# Designing a minibinder against a bacterial rhodanese domain

A methionine at the very start of the target's chain lies in this binding site, offering both a flexible hydrophobic side chain and backbone groups for hydrogen bonding. The target is a bacterial rhodanese domain-containing protein, and the binder is a helical minibinder of 77 residues. All structures and binding outcomes here were computed, not measured.

Target sequence: MHGIVYQISTSPIDCDDYIGIDTVSEGDMAGFDYLYDTEESERSELIHDLVERILPKGMFTLDTDNETLVYQGGFEAWRKSYLDLIRTKTEAIDEDNIMEWIGPAYQLQKTIVNPLESPDYFVLESDSYGTAERSRELMLLVSKLEAGAKLYIGEILGYHA

Starting binder: STAAEEFDALVNEKYIDAKANGNPPTKEEADDLADKVQDFLFDLKDGEAEGELDEFELKLLDKLENTLDKLEYEYGV

Computed backbone of the complex, before any changes:
């Protein structure tokens, strides 16, 4: 498996506080084989993907410098869709499959922690050391934003697992 | 589509049938397959979001999500 690790904060990130390939803790959710530096030429594309492909459509826009995301609202509608997804996944669980190791109950667990279904990880509100989180933690951070609030992008790493 | 049918056959050969025949993939083979499954699944999810998938492709999407989960669990990939 492969993907991206995004450093994200609700406040500007000093360059001395950027994470690196040796400062990311895997926590309980990640199992990295290795981390690697992304090319500077990729940064704009990776930030665009965060806004347009990873985060819910229309929830954020890029500002003019392509380094900050501006919250447009829509968390409440997304929260309803998250609850509906959990209920749907729960309905797939029955007496025949509840004990399956990689069954519908496992799919529910993955949906709870990774509701955006992204292969990517997020290091949130950190200094140069941080823990890789799934999209649930990202959306928890988003739940606290008011319209017009900004998210700041720090380091962007690649991972292989 | 033809691309989806060919990819389904690849997954059957390299994972489903290989395991059933007592010849499960090595970690290196599972790692390579997981990257390929992940890439194809990304394309299927784009098509799903645009309403472009046929019935076979929708079934393949569910199959690949399950396959990727199993590869991740069994091999740590």
């Amino acid at each position: 498996m492969h993907g991206i690790v995004y450093q994200i904060s609700t406040s500007p990130i000093d360059c001395d506080d950027y994470i690196g390939i040796d400062t990311v803790s895997e926590g309980d959710m990640a199992g990295f084989d290795y981390l690697y530096d992304t090319e500077e030429s990729e940064r704009s594309e990776l930030i665009h993907d965060l806004v347009e492909r990873i985060l819910p459509k229309g929830m954020f826009t890029l500002d003019t410098d392509n380094e900050t995301l501006v919250y447009q609202g829509g968390f409440e509608a997304w929260r309803k869709s998250y609850l509906d997804l959990i209920r749907t996944k729960t309905e797939a669980i029955d007496e025949d499959n509840i004990m399956e190791w990689i069954g519908p109950a496992y799919q529910l667990q993955k949906t709870i922690v990774n509701p955006l279904e992204s292969p990517d990880y997020f290091v949130l509100e950190s200094d140069s050391y941080g823990t890789a989180e799934r999209s649930r933690e990202l959306m928890l951070l988003v739940s606290k934003l008011e319209a017009g609030a900004k998210l700041y992008i720090g380091e962007i790493l690649g991972y292989h697992a | 589509s033809t691309a989806a049918e060919e990819f389904d056959a690849l997954v059957n050969e390299k994972y489903i049938d290989a395991k059933a025949n007592g010849n499960p993939p090595t970690k290196e083979e599972a790692d390579d397959l997981a990257d390929k499954v992940q890439d194809f699944l990304f394309d299927l999810k784009d098509g799903e979001a645009e309403g472009e998938l046929d019935e076979f492709e929708l079934k393949l999407l569910d199959k690949l999500e399950n396959t990727l989960d199993k590869l991740e669990y069994e091999y740590g990939v």

Initially, the binder's helix 2 met the target's Met1, His2, Arg53, Glu117 and His160. Helix 3 also touched target Met1 and lay along Trp101, Ile102, Tyr106, Gln107 and Lys110. Every edit below is to the binder.

## Round 1: Asp39Glu/Glu65Gln/Asp69Ser

Introducing these edits improved predicted binding, and all three were kept. On helix 2, Glu39 traded a hydrogen bond to target His2 for a salt bridge with target Arg53. On helix 3, Gln65 replaced a like-charge encounter with target Glu117 with a hydrogen bond. Ser69 gave up a salt bridge but hydrogen-bonded to the target's Gln107 and Lys110. Relieving the repulsion plausibly helped, though no edit was tested alone.

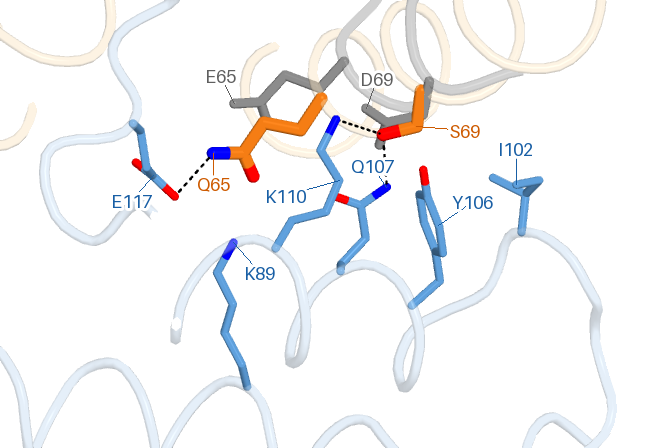
Asp69Ser and Glu65Gln near target Gln107, Lys110 and Glu117, with old side chains gray, new ones orange and target residues blue. Only one of the repeated predictions is pictured each time, with dashes for its possible hydrogen bonds; a bond that most other predictions lack is treated as absent in the text.

## Round 2: Tyr73Phe

According to the prediction, this variant bound about as well as the best design so far, so Tyr73 stayed. Phenylalanine lost the hydrogen bond to target Trp101 but still packed against that residue and Ile102. The hydroxyl therefore seemed dispensable at this helix 3 position.

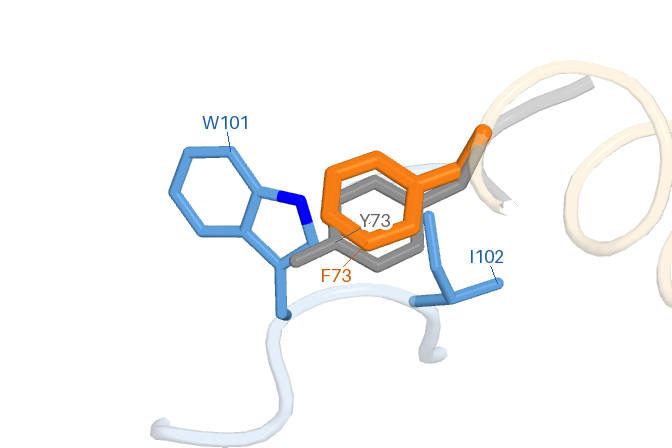
Tyr73Phe beside target Trp101 and Ile102.

## Round 3: Glu39Lys

With Glu39Lys, predicted affinity rose, and the edit was carried forward. The salt bridge to target Arg53 disappeared, and lysine found no lasting partner on the target. The contacts do not explain the gain. One possibility is that a positive charge suited the acid-rich binder helix.

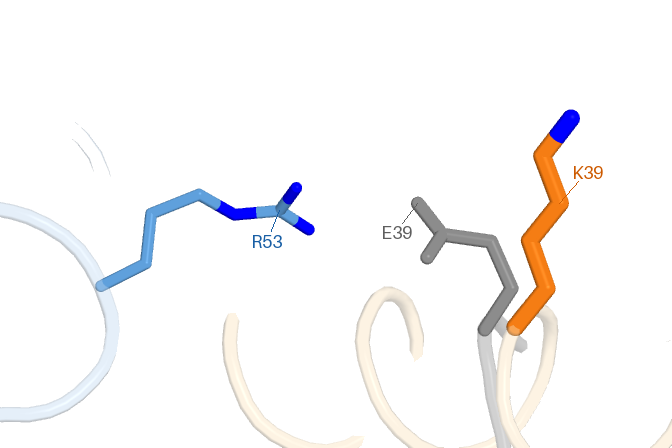
Glu39Lys near target Arg53.

## Round 4: Phe42Leu/Asp62Leu/Tyr73Trp

The computed outcome was an improvement, making this the best design so far. On helix 2, Phe42 had rested on the target's Arg53 and Ile54, whereas Leu42 lay against Pro119. On helix 3, Leu62 gained contact with target Lys89, whose long hydrocarbon stem can accommodate a nonpolar neighbor. Trp73 still covered target Trp101 and Ile102. The added packing may have helped, but the credit cannot be divided.

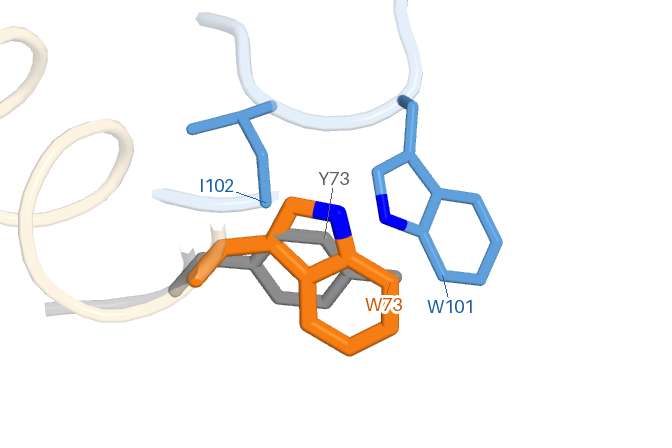
Tyr73Trp beside target Trp101 and Ile102.

## Round 5: Asp46Glu/Asn66Trp/Trp73Met

These substitutions impaired predicted binding and were discarded. Glu46 preserved the salt bridge to target Arg53, and Met73 still packed on target Trp101 and Ile102, adding Tyr106. Asn66 on helix 3 had fitted against the target's Ile102, Gly103 and Gln107, but tryptophan retained only a hydrogen bond to the Ile102 backbone. Losing that close fit is a plausible cause.

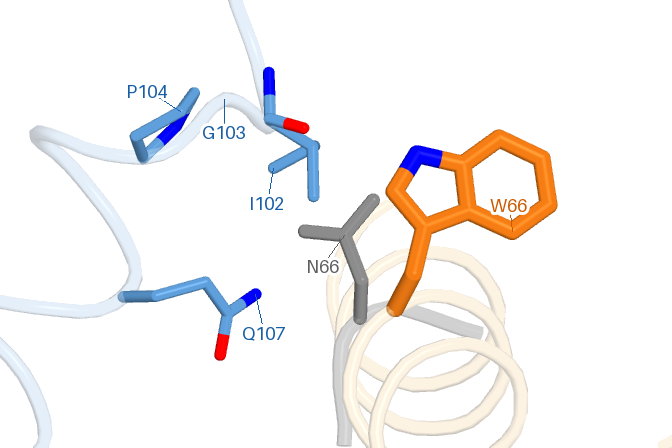
Asn66Trp near target Ile102, Gly103, Pro104 and Gln107.

## Round 6: Asp46Leu/Leu68Ile/Ser69Tyr

This variant was predicted to bind worse than the best design so far. Leu46 could touch target Arg53 but not pair with its charge. Tyr69 replaced serine's hydrogen bonds to target Gln107 and Lys110 with packing alone, while Ile68 stayed on target Met1. Trading polar bonds for bulk probably suited these polar partners poorly.

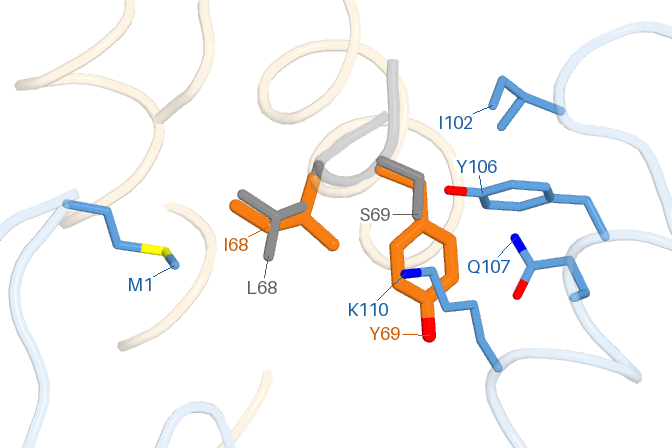
Ser69Tyr and Leu68Ile near target Met1, Tyr106, Gln107 and Lys110.

## Round 7: Ala34Ile/Ser69Tyr/Glu72Tyr

With these edits, predicted affinity fell sharply. The binder could not be placed reliably, so its new contacts are unknown. Previously, Ala34 had grazed target Met1, Ser69 had bonded to target Gln107 and Lys110, and Glu72 had touched Met1 while pairing with Lys110. Enlarging all three may have crowded the site and cost those polar bonds.

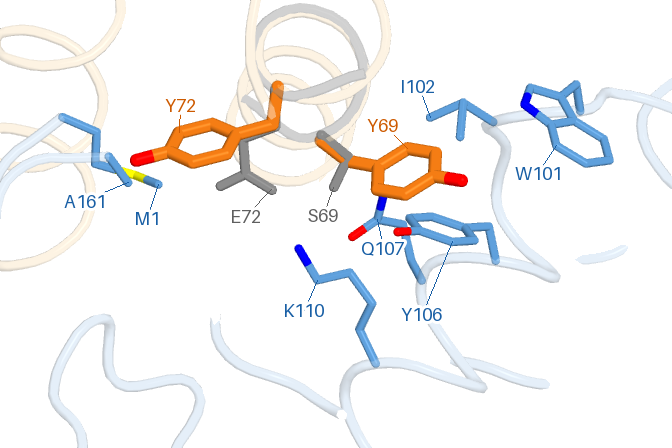
Ser69Tyr and Glu72Tyr, laid onto the earlier design's pose, near target Met1, Tyr106 and Lys110.

## Round 8: Asp46Gly/Glu50Pro/Ser69His

The modelled result was a large loss. Gly46 and Pro50 removed the salt bridges to target Arg53 and Lys57, respectively, and both residue types tend to destabilize helices. His69 still hydrogen-bonded to target Gln107 and reached Glu117, but only packed against Lys110. Damage to helix 2 and its charge pairs seems a likely contributor.

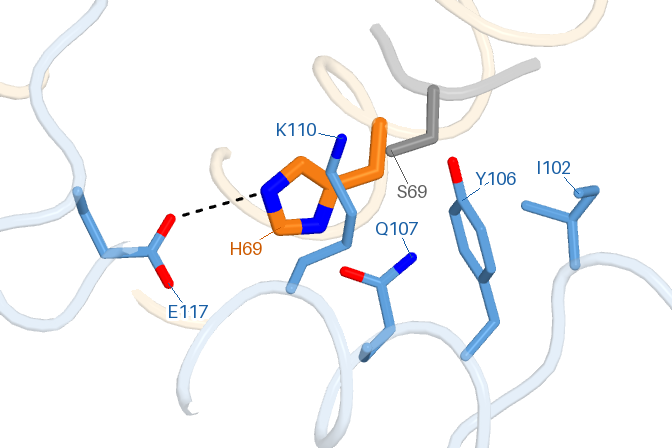
Ser69His near target Gln107, Lys110 and Glu117.

## Round 9: Ala34Met/Leu68Met/Glu72Arg

Making these changes severely weakened predicted binding. Met34 gained packing on target Met1, while Met68 largely lost the contact leucine had made there. Arg72 still touched Met1 but gave up the salt bridge to target Lys110. Reversing the charge near that lysine may have been costly, although the edits were not separated.

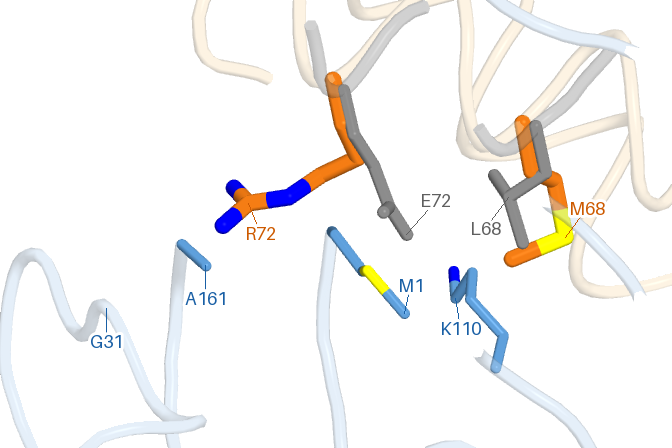
Glu72Arg and Leu68Met near target Met1 and Lys110.

## Round 10: Asp46Trp

The prediction placed this variant below the best design so far. Tryptophan lay against the target's Glu52 and Arg53 in place of the salt bridge to Arg53. Farther away, the binder's Gln38 and Asn66 lost hydrogen bonds to the target backbone. This single edit suggests that a large ring was a poor substitute for the small acid.

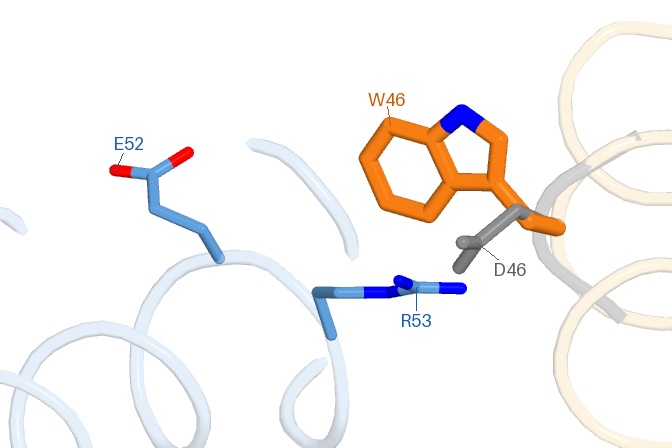
Asp46Trp beside target Glu52 and Arg53.

## Round 11: Lys45Asn/Glu50Asp/Glu72Trp

Here the expected affinity dropped steeply. Asn45 on helix 2 exchanged a salt bridge with target Glu117 for a hydrogen bond to its backbone. Asp50 kept its charge but no longer engaged target Lys57, perhaps because it was too short. Trp72 stayed on target Met1 without pairing with Lys110. Together, these broken charge pairs could account for the drop.

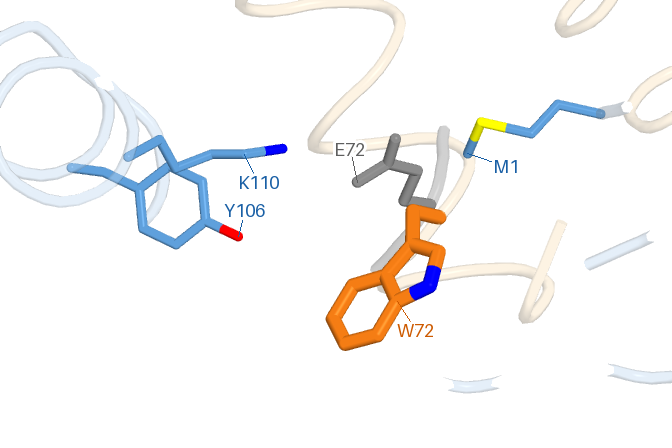
Glu72Trp near target Met1, Tyr106 and Lys110.

## Round 12: Asp35Met/Glu50Ala/Gln65Tyr

The outcome was a major loss in predicted binding, with no trustworthy model of the complex. Asp35 on helix 2 had hydrogen-bonded to target Met1 and His2, Glu50 had paired with target Lys57, and Gln65 had linked target Lys89 and Glu117. Methionine and alanine cannot reproduce such bonds, and tyrosine has a different reach, so several anchors probably went at once.

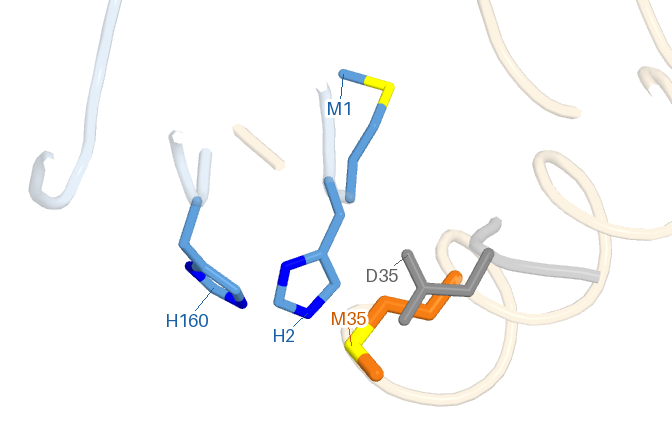
Asp35Met near target Met1, His2 and His160.

## Round 13: Leu42Val

Introducing valine worsened predicted binding. Leucine had packed against target Pro119, whereas the shorter side chain only brushed target Arg53. The neighboring binder residue Asp43 also lost its salt bridge to Arg53. Valine's shorter reach and weaker helix preference could both have mattered.

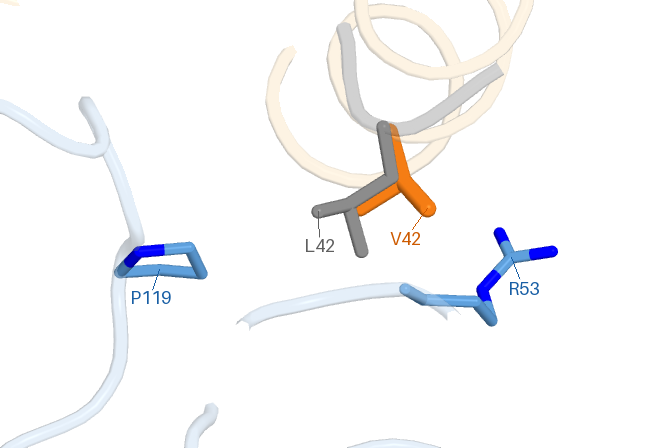
Leu42Val near target Arg53 and Pro119.

## Round 14: Asp31Gln/Gln65Ile/Glu72Met

This variant was predicted to bind far worse than the best design so far, and its placement was too uncertain to read contacts from. Asp31 on helix 2 had hydrogen-bonded to the target's Met1 backbone and His160. Ile65 could not replace glutamine's bonds to target Lys89 and Glu117, nor could Met72 pair with target Lys110. Lost polar contacts are again a reasonable inference.

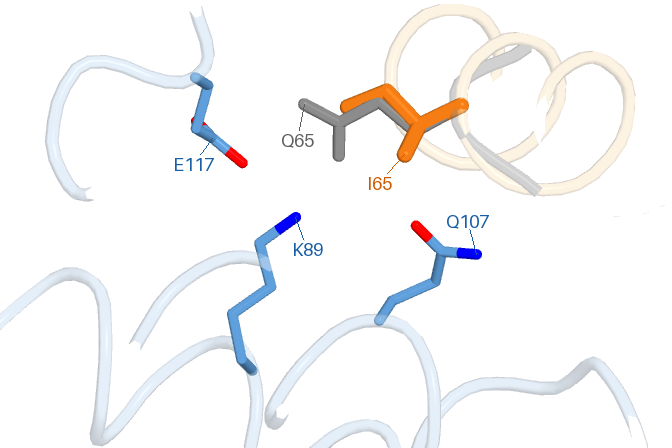
Gln65Ile, laid onto the earlier design's pose, near target Lys89, Gln107 and Glu117.

## Round 15: Ala20Glu

With Ala20Glu, predicted affinity stayed about where it was, and the edit was not kept. Neither side chain at this helix 1 position made lasting contact with the target, which probably explains why the added charge mattered little.

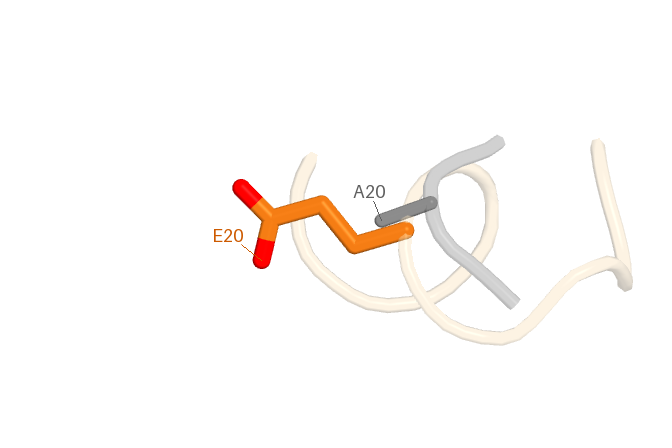
Ala20Glu, with no target residue close enough to be drawn.

## Round 16: Pro25Met/Leu71Ile/Trp73Tyr

The computed outcome was an improvement, and these edits were retained. Position 25, in a loop, and position 71, on helix 3, had no steady target contact before or after. The restored Tyr73 packed on target Trp101 and Ile102, as tryptophan had. Elsewhere, the binder's Ala34 settled against target Met1, Leu42 left target Pro119, and Glu48 was no longer close to the like-charged target Glu117. These small shifts do not clearly explain the gain.

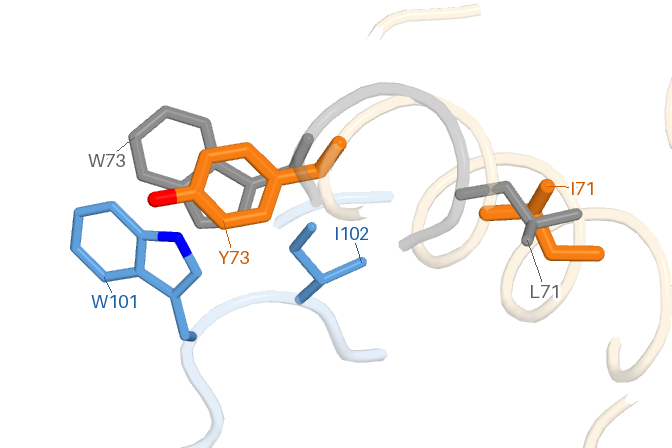
Trp73Tyr and Leu71Ile, with target Trp101 and Ile102.

## What the predictions favor

The round 16 design was the best overall, with a confidently modelled interface and far better predicted binding than the start. It carried Pro25Met/Asp39Lys/Phe42Leu/Asp62Leu/Glu65Gln/Asp69Ser/Leu71Ile.

Final binder: STAAEEFDALVNEKYIDAKANGNPMTKEEADDLADKVQKFLLDLKDGEAEGELDEFELKLLLKLQNTLSKIEYEYGV

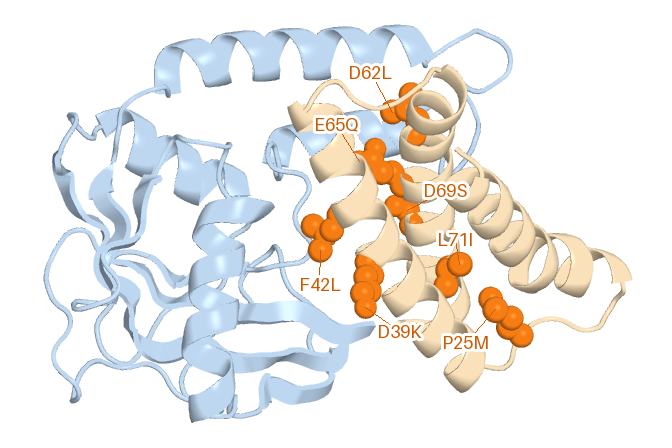
The final complex, with the target pale blue, the binder pale orange and side chains that differ from the start as orange spheres.

The predictions favor surrounding the target's Met1 with the binder's Ala34, Gln38, Leu68 and Glu72, while Asp31 and Asp35 hydrogen-bond to the target's first two residues. They also favor complementary charges: binder Asp43 and Asp46 for target Arg53, Glu50 for Lys57, Lys45 for Glu117, and Glu72 for Lys110.

On helix 3, the preferred pattern was neutral polar side chains at 65, 66 and 69 (glutamine, asparagine and serine), leucine at 62 against target Lys89, and an aromatic ring at 73 over target Trp101 and Ile102. On helix 2, leucine beat valine at 42, and lysine beat glutamate at 39 without a steady target contact.

The models argue against replacing the polar anchors with bulky or nonpolar residues. Every variant that altered Glu50 or Glu72 was predicted to bind far worse, although each carried other edits too. The single changes to avoid, on the most direct evidence, were tryptophan at 46 and valine at 42.